# Reading an antibody interface on a DUF3168 domain, one design at a time

The target was a DUF3168 domain-containing protein from Desulfovibrionaceae. The binder, an antibody Fv, covered a patch built from two helices and the loops beside them. One helix ended in a small, greasy stretch that ran into a polar loop; the other offered acidic, basic and aromatic side chains. VH sat mostly over the loops and the end of the first helix, while VL bridged the two helices.

Structures and outcomes alike were computed: no effect described here has been tested at the bench, and all are model-based predictions.

Target sequence: MLTLASAVDFETALLRTLREDAGLSALVGNKVFPLAIPAGNYLPCVTFQRLGGRPANTLAGPSGLEEIDLLIDAWARDYHEAKAVAKAVRAAMPPSGPWFSAHLIEDQDLYEDGTNYFRVNMEFKVWFLETE

Starting design, VH and VL: VH: DVQLQESGPSLVKPSQTLSLTCSVTGDSITNDDWSWIRKFPGNRLEYMGYVSFEGTTFYNPSLKSRISITRDTSKNQYYLDLNSVTTEDTATYYCANHDLEYWGQGTLVTVSA VL: DIVLTQSPATLSVTPGNSVSLSCRASQSLDDILHWYQQKSHESPRLLIKYASSRLSGIPSRFRGRGRGTRFRLSINSVETEDFGMYFCQQRATLPPTFGGGTKLEIK

A model of the two together, with the target as the first chain:
Amino acid sequence: MLTLASAVDFETALLRTLREDAGLSALVGNKVFPLAIPAGNYLPCVTFQRLGGRPANTLAGPSGLEEIDLLIDAWARDYHEAKAVAKAVRAAMPPSGPWFSAHLIEDQDLYEDGTNYFRVNMEFKVWFLETE
Amino acid sequence: DVQLQESGPSLVKPSQTLSLTCSVTGDSITNDDWSWIRKFPGNRLEYMGYVSFEGTTFYNPSLKSRISITRDTSKNQYYLDLNSVTTEDTATYYCANHDLEYWGQGTLVTVSA
Amino acid sequence: DIVLTQSPATLSVTPGNSVSLSCRASQSLDDILHWYQQKSHESPRLLIKYASSRLSGIPSRFRGRGRGTRFRLSINSVETEDFGMYFCQQRATLPPTFGGGTKLEIK
């Protein structure tokens, strides 16, 4: 029983999806981070934050499917570059994929006065199929 | 400002491994991804690959697993190894940051018997 | 791999005149196309990112334009310091690729 389960959590699936995408990697390399930009890392980069998740239940019980609210930010020192990274993120996020599907709900362009960074904030609705 | 400098032998015999070092000053190599590029006689540029801030790599498929890019964070250096070289690997080799904004001066490596 | 074709291969110009360099991509890049200058015995120098965004310190006589598969770099009133090689480069997908270059030389 203990050897029958192999699980990929959502954050691992997301990191793999983003870091393996050729279009996004061409712009940011491997610079995809949870929550915040680490100190000393160079832009451009991507950060993500899981805002919450809800299991989806069926009449037969839990489905293994989770609905997740996800934020992804594209960061750059130039506005045009932030928009290009954001477009690459949207192209990398699968409408139907092996571990999850994602749909863009909303985005907005921001400027961070404290750092002078440009930021494109993207909110996704994600359906993730948990495995054991 | 970030500065990069290539070093290594200028002559390599066919079938040997070409090994180069890039020394980085002005920033830590844990703060970016770091690239190797080469320029052939005749002005053709080829992107060879990068090593990430975490030590993972991307290699141009054209190099068919002959390439290895590694790093030593304690020395703030990263390295290129290109195996089984031929005269067609004669080029000027450059190290650069991921965005290719900061380049080393380049080092000519000649492959000949 | 995305192939970038630059033309002409060589462009001879008298200082003070204007020139336009061409780069054509084998598939759409949107605007993710960069321009580099390389003078003799120097490393490549990034001039323009994203087809049209000049880097700080690059003279305004350098102008880029284009989208999709066709891109141009214009140099108004060429100065003697502008002679050298010019390369386009795409970063729309891995691996990044470069054009074959255009040599700008004195007429």
């Amino acid at each position: 029983m203990l050897t029958l389960a192999s699980a990929v959590d959502f954050e691992t699936a997301l990191l793999r999806t983003l870091r393996e995408d050729a279009g996004l990697s061409a712009l940011v390399g491997n610079k995809v981070f949870p929550l915040a930009i680490p100190a000393g890392n160079y832009l451009p980069c991507v950060t993500f934050q899981r805002l919450g998740g809800r299991p989806a239940n069926t009449l037969a019980g839990p489905s293994g499917l989770e609905e997740i609210d996800l934020l992804i930010d594209a960061w750059a020192r130039d506005y045009h570059e932030a928009k290009a990274v954001a477009k690459a993120v949207r192209a990398a996020m699968p409408p139907s994929g092996p571990w999850f599907s994602a749909h863009l709900i909303e985005d907005q362009d921001l400027y961070e006065d404290g750092t002078n960074y440009f930021r494109v904030n993207m909110e996704f609705k994600v359906w993730f199929l948990e495995t054991e | 400002d970030v500065q990069l400098q290539e070093s290594g032998p200028s002559l390599v015999k066919p079938s040997q491994t070409l090994s180069l070092t890039c020394s980085v000053t002005g920033d830590s190599i844990t703060n970016d991804d770091w690239s190797w590029i080469r320029k052939f006689p005749g002005n053709r540029l080829e992107y060879m690959g990068y090593v990430s801030f975490e030590g993972t790599t991307f290699y141009n498929p054209s190099l068919k697993s002959r390439i290895s890019i590694t790093r030593d964070t304690s020395k703030n250096q990263y390295y290129l190894d290109l195996n089984s070289v031929t005269t067609e690997d004669t080029a000027t080799y450059y190290c650069a940051n991921h965005d290719l904004e900061y380049w080393g001066q380049g080092t000519l490596v000649t492959v000949s018997a | 791999d995305i192939v970038l074709t630059q033309s002409p291969a060589t462009l001879s110009v008298t200082p003070g005149n204007s020139v336009s360099l061409s780069c054509r991509a084998s598939q759409s890049l949107d605007d993710i196309l960069h321009w580099y200058q390389q003078k003799s015995h120097e490393s490549p120098r990034l001039l323009i990112k994203y087809a049209s965004s000049r880097l700080s310190g690059i003279p305004s006589r350098f102008r880029g334009r284009g989208r999709g598969t066709r891109f141009r770099l214009s140099i108004n009133s060429v100065e003697t310091e502008d002679f050298g090689m010019y390369f386009c480069q795409q970063r729309a997908t891995l691996p990044p690729t470069f054009g074959g270059g255009t040599k700008l030389e004195i007429k």

Residues were numbered sequentially along each chain, not by an antibody scheme. In the starting model, VH F53 lay against the target's N30, K31 and F33, and VH H98 reached L27, V28 and G29. VL R91 and L94 met the target's S25 and A26, while VL Y50 and K49 faced E81. Each design below edited the parent, meaning the best design so far.

## 1. VH S52D

This CDR-H2 edit was predicted to be neutral, so the parent stayed. S52 had rested against the target's N30; D52 hydrogen-bonded to it instead. In exchange, VH D33 lost its hydrogen bond to the N30 backbone, and VH H98 lost contact with V28 and G29. The new polar contact probably just offset those losses.

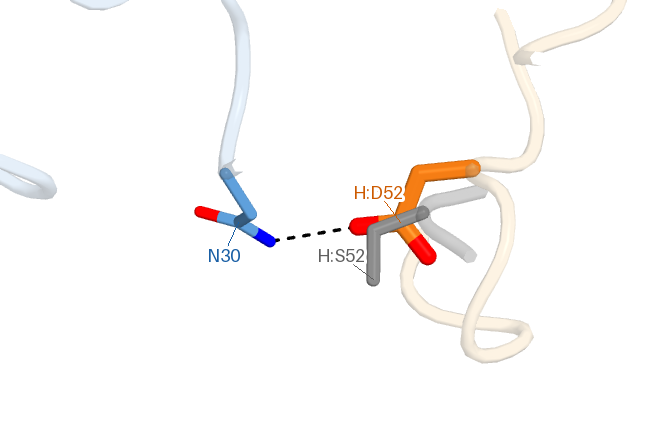
VH S52D beside the target's N30, with the old side chain in gray, the new one in orange and the target in blue. Only one of the repeated predictions is pictured each time, with dashes for its possible hydrogen bonds; only those that persist from model to model count as bonds in the text.

## 2. VH D27W

Computed binding stayed level with this CDR-H1 edit, and it was not kept. D27 had no steady partner on the target, whereas W27 lay against N41. One added contact at the edge of the interface seems to have been worth little.

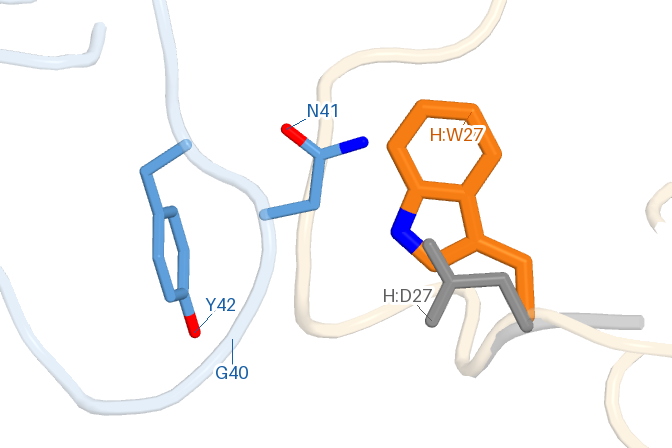
VH D27W near the target's G40, N41 and Y42.

## 3. VH S52A

Removing the serine hydroxyl was also predicted to be neutral, and the parent was unchanged. A52 still touched the target's N30. Nearby, VH E54 gave up its salt bridge with R19 and leaned on N30, while VL S53 gained a hydrogen bond to H80. With design 1, this suggests that position 52 tolerated both a small nonpolar and a charged side chain.

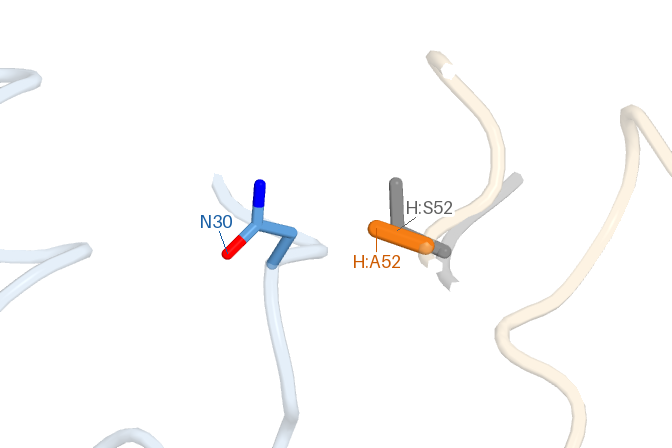
VH S52A beside the target's N30.

## 4. VH D33E and F53Y, VL D31N and L94D

Together these four edits were predicted to be strongly deleterious, and all were dropped. In the parent, D33 bonded to the N30 backbone, F53 covered N30, K31 and F33, VL D31 contacted H80, and VL L94 sat on S25 and A26. The model could not place the variant reliably, so its contacts explain nothing. One suspect is L94D, which put a charge where a greasy side chain had met A26, but the edits were not separated.

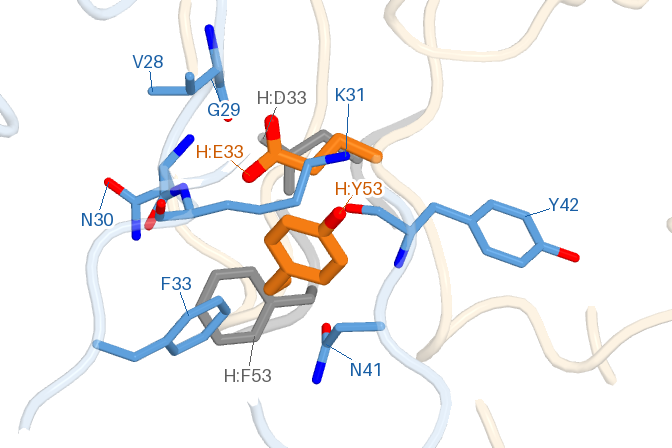
VH F53Y and D33E laid onto the parent's pose, around the target's G29, N30, K31 and F33.

## 5. VH T56K and H98D, VL K49H and T93W

This combination was far less likely to bind, by the model, and the parent stood. H98 had rested on the target's L27, V28 and G29, and VL K49 had paired with E81; T56 and T93 had made only marginal contacts. Again there was no trustworthy pose. H98D may have hurt by setting a small, charged group against a greasy surface, though any of the four could have contributed.

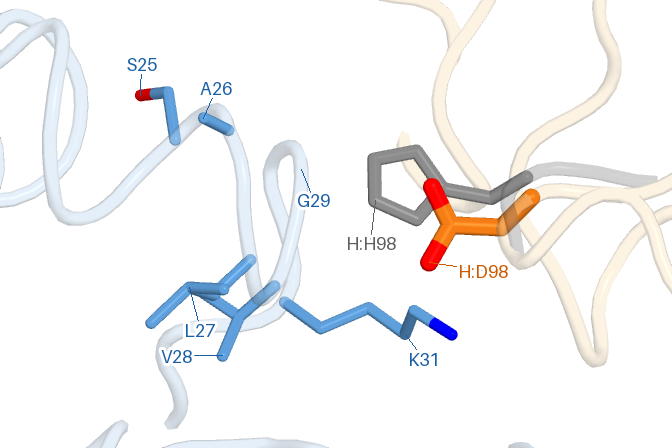
VH H98D laid onto the parent's pose, near the target's A26, L27, V28 and G29.

## 6. VH E54N, VL S53T and T93N

The modelled interaction was essentially unchanged, and none of the three edits was carried forward. E54 had formed a salt bridge with the target's R19; N54 merely came near it. The VL edits kept their slight contacts, T53 with D78 and H80, N93 with A22, G23 and A26. VH S52 gained a hydrogen bond to N30, which may have helped cover the lost charge pair.

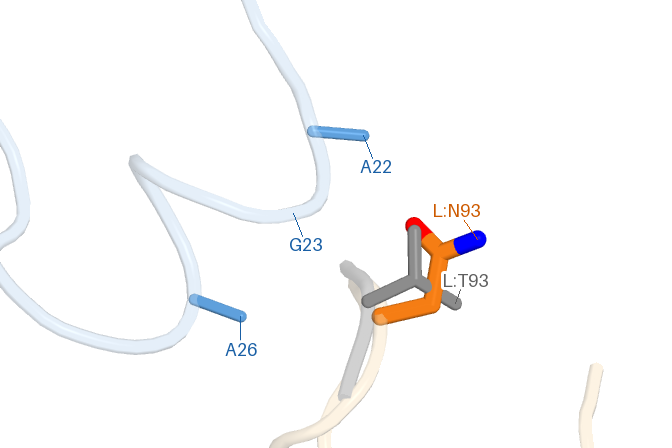
VL T93N near the target's A22, G23 and A26.

## 7. VH D32G and E101Q, VL S53T and L94I

Another neutral prediction left the parent in place. D32G removed a salt bridge with the target's K31, leaving only a faint contact with Y42. I94 moved from S25 towards A22, gaining a backbone-to-backbone hydrogen bond there while still touching A26. E101 and its replacement had no steady partner, and T53 stayed marginal. Gains around VL 94 may have balanced the lost charge pair.

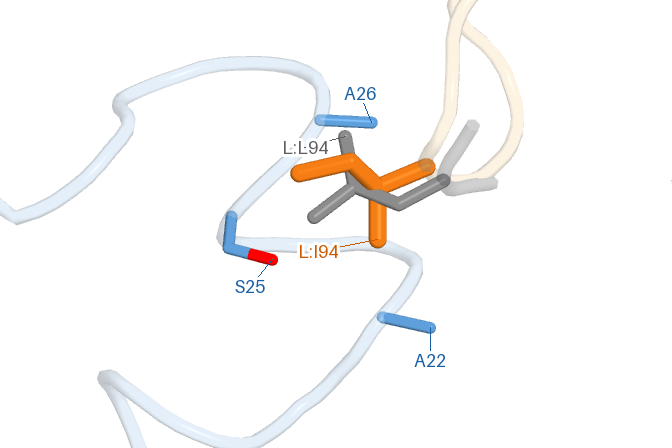
VL L94I near the target's A22, S25 and A26.

## 8. VH D33E

Tested alone, this edit was predicted to be strongly beneficial, and it became part of the parent. The longer E33 kept the side-chain hydrogen bond to the N30 backbone and also reached G29 and K31. VH Y50 joined in, resting on G29 and bonding to N30. The likely reason is reach: glutamate has the same charge as aspartate but a longer side chain, and an acid suits a site beside a lysine.

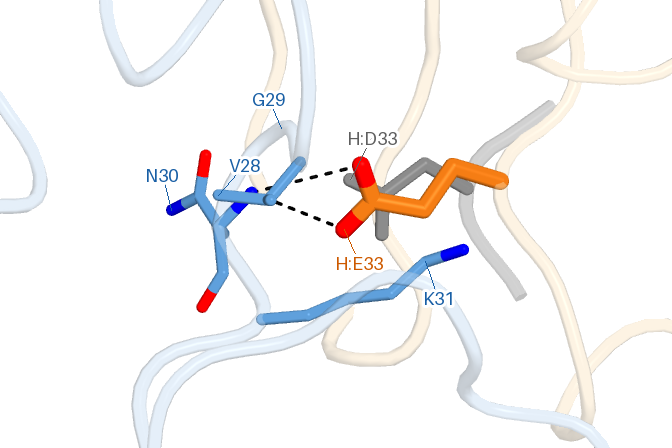
VH D33E near the target's V28, G29, N30 and K31.

## 9. VH S52G, VL R91N and A92F

The modelled interface deteriorated badly, and these edits were discarded. R91 had bonded to the target's A26 backbone, S52 had touched N30, and A92 had sat lightly near G23 and A26. The model offered no dependable placement. N91 may have been too short to replace arginine, and F92 may have been too bulky, but the result cannot be assigned to either.

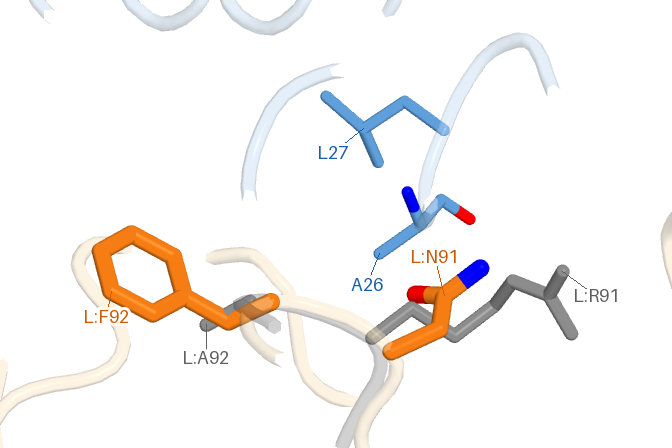
VL R91N and A92F laid onto the parent's pose, near the target's A26 and L27.

## 10. VH T30L and Y50P, VL Y50E

Computed binding went down sharply, and the parent was kept. It lost two tyrosines at once: VH Y50, which met the target's G29 and N30, and VL Y50, which covered H80, E81 and A84 and bonded to E81. VH T30 had used its backbone to bond with Y42. No reliable pose emerged. An acid at VL 50 would probably be repelled by E81, although the edits were not tested apart.

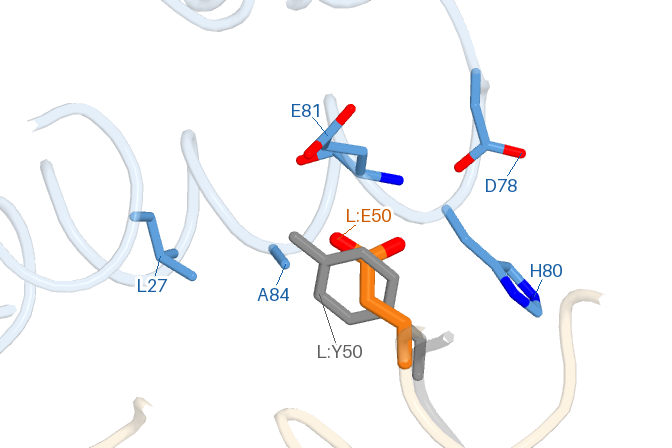
VL Y50E laid onto the parent's pose, near the target's H80, E81 and A84.

## 11. VH D99Q, VL T93S and L94R

This trio was predicted to be beneficial and was carried forward. D99 had sat close to the target's E81, a like charge; Q99 instead bonded to the L27 backbone and touched P44. R94 kept the contacts with S25 and A26 and the backbone bond to A22, then added a side-chain hydrogen bond to S25. S93 changed little. Less repulsion and more polar contact plausibly both helped, but their shares are unknown.

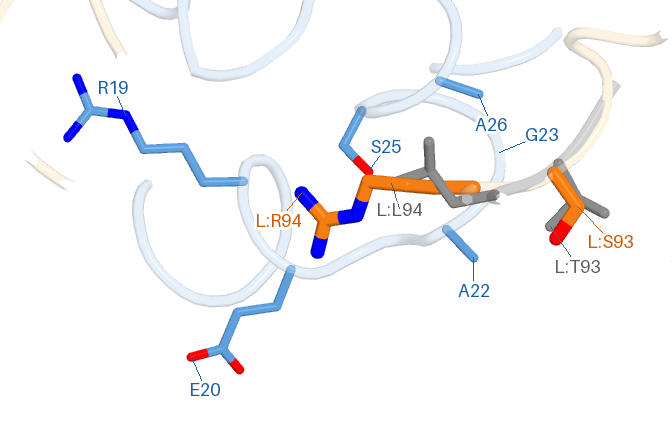
VL L94R and T93S near the target's A22, G23, S25 and A26.

## 12. VH Y50D, F53M and T56S, VL S93K

By the model, this design was much less likely to bind, and the parent did not change. D50 lost every steady contact that Y50 had made with the target's G29 and N30. M53 held K31 and F33 but let go of N30 and Y42. S56 did gain a hydrogen bond to N30, and K93 reached A22. Losing aromatic surface in CDR-H2 probably outweighed those gains.

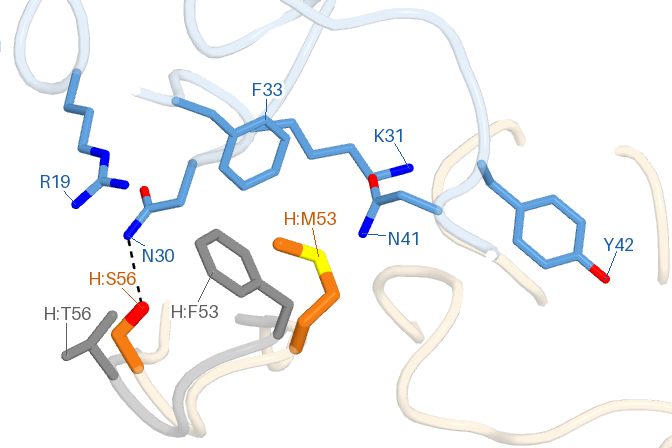
VH F53M and T56S near the target's N30, K31, F33 and Y42.

## 13. VH E101D

Shortening this CDR-H3 acid was predicted to be neutral, so the parent remained. Neither E101 nor D101 had a steady contact with the target in these models, which fits the lack of effect.

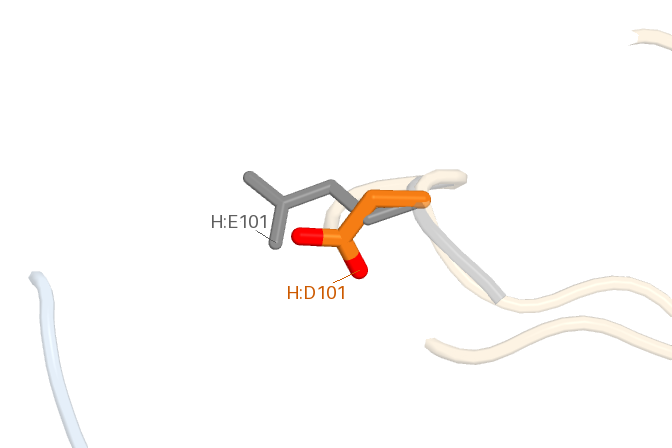
VH E101D, with no target residue close enough to be drawn.

## 14. VH F53Y, VL R91V and R94Y

The modelled interaction became much weaker, and all three edits were left behind. Y53 kept the contacts of F53 and even bonded to the target's R19. On VL, V91 lost the bond to the A26 backbone, and Y94 lost the one to S25. VH Y50 also lost its bond to N30. The missing polar contacts are a plausible cause, but seem modest for so large a predicted drop.

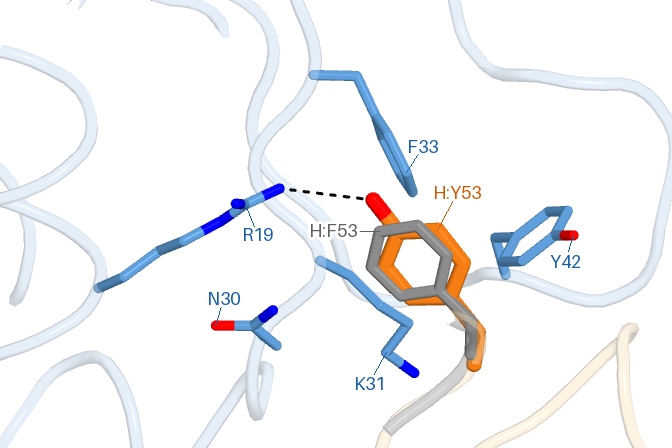
VH F53Y near the target's R19, N30, K31, F33 and Y42.

## 15. VH D27F, T57N and H98F, VL S53T

The modelled interface improved, and all four edits entered the parent. H98 had by then touched only the target's G29; F98 spread over A26, L27, V28 and G29. F27 gained contact with Y42, which VH D32 and Q99 now also touched. N57 had no steady contact, and T53 lost its faint one. A nonpolar ring on a greasy patch is the likeliest help, though the edits were not isolated.

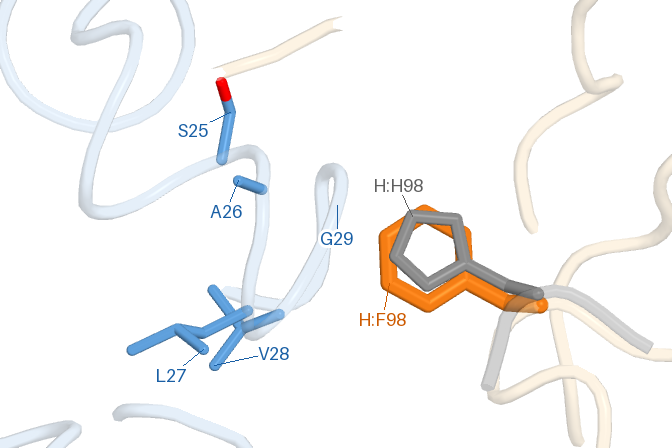
VH H98F near the target's S25, A26, L27, V28 and G29.

## 16. VH Y102V, VL Y50D and R91D

The prediction was strongly deleterious, and the parent was retained. Y102 had rested on the target's Y42, VL Y50 had covered H80, E81 and A84, and VL R91 had held the A26 backbone. The variant had no pose worth interpreting. Placing an acid near E81 was probably unfavorable, but the other two edits may have mattered as much.

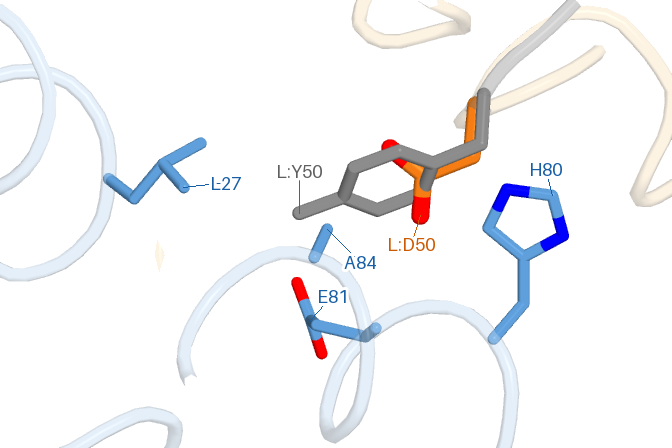
VL Y50D laid onto the parent's pose, near the target's H80, E81 and A84.

## The final design

The best design overall was the one from design 15, predicted to bind far better than the start. It carried VH D27F, D33E, T57N, H98F and D99Q, with VL S53T, T93S and L94R.

Final design, VH and VL: VH: DVQLQESGPSLVKPSQTLSLTCSVTGFSITNDEWSWIRKFPGNRLEYMGYVSFEGTNFYNPSLKSRISITRDTSKNQYYLDLNSVTTEDTATYYCANFQLEYWGQGTLVTVSA VL: DIVLTQSPATLSVTPGNSVSLSCRASQSLDDILHWYQQKSHESPRLLIKYASTRLSGIPSRFRGRGRGTRFRLSINSVETEDFGMYFCQQRASRPPTFGGGTKLEIK

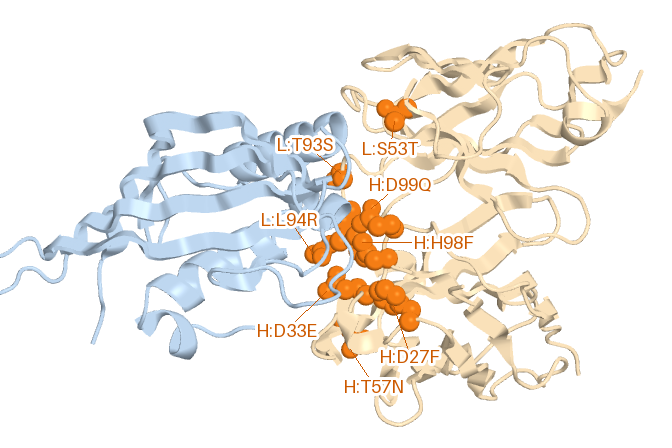
The whole final complex, with the target in pale blue, the binder in pale orange and the side chains that differ from the start as orange spheres.

## What this target wanted from a binder

The clearest lesson was at VH 33, where the predictions favored glutamate: tested alone, it bonded to the N30 backbone and reached K31. Its presence in the failed design 4 shows that one good edit could not rescue a poor combination.

Around the end of the first helix, the predictions favored a nonpolar aromatic at VH 98, an uncharged polar side chain at VH 99 and arginine at VL 94. Each arrived with other edits, so its own share is uncertain.

Several original residues looked worth keeping: VH Y50 and F53 over the loop, VL Y50 beside E81, and VL R91 at the A26 backbone. Every replacement tried at these positions fell in a design predicted to be much worse, but always in company. The case for F53 over tyrosine is weaker, since Y53 kept its contacts when a pose was available.

Other positions were more forgiving. VH 52 accepted aspartate or alanine, and losing the salt bridges from VH E54 or D32 was neutral within mixed designs. At VL 93, small or modest polar residues were tolerated, while tryptophan and lysine appeared only in failures.

What to avoid, on these predictions, was acid facing E81, charge against the greasy helix end, and changing several contact residues at once.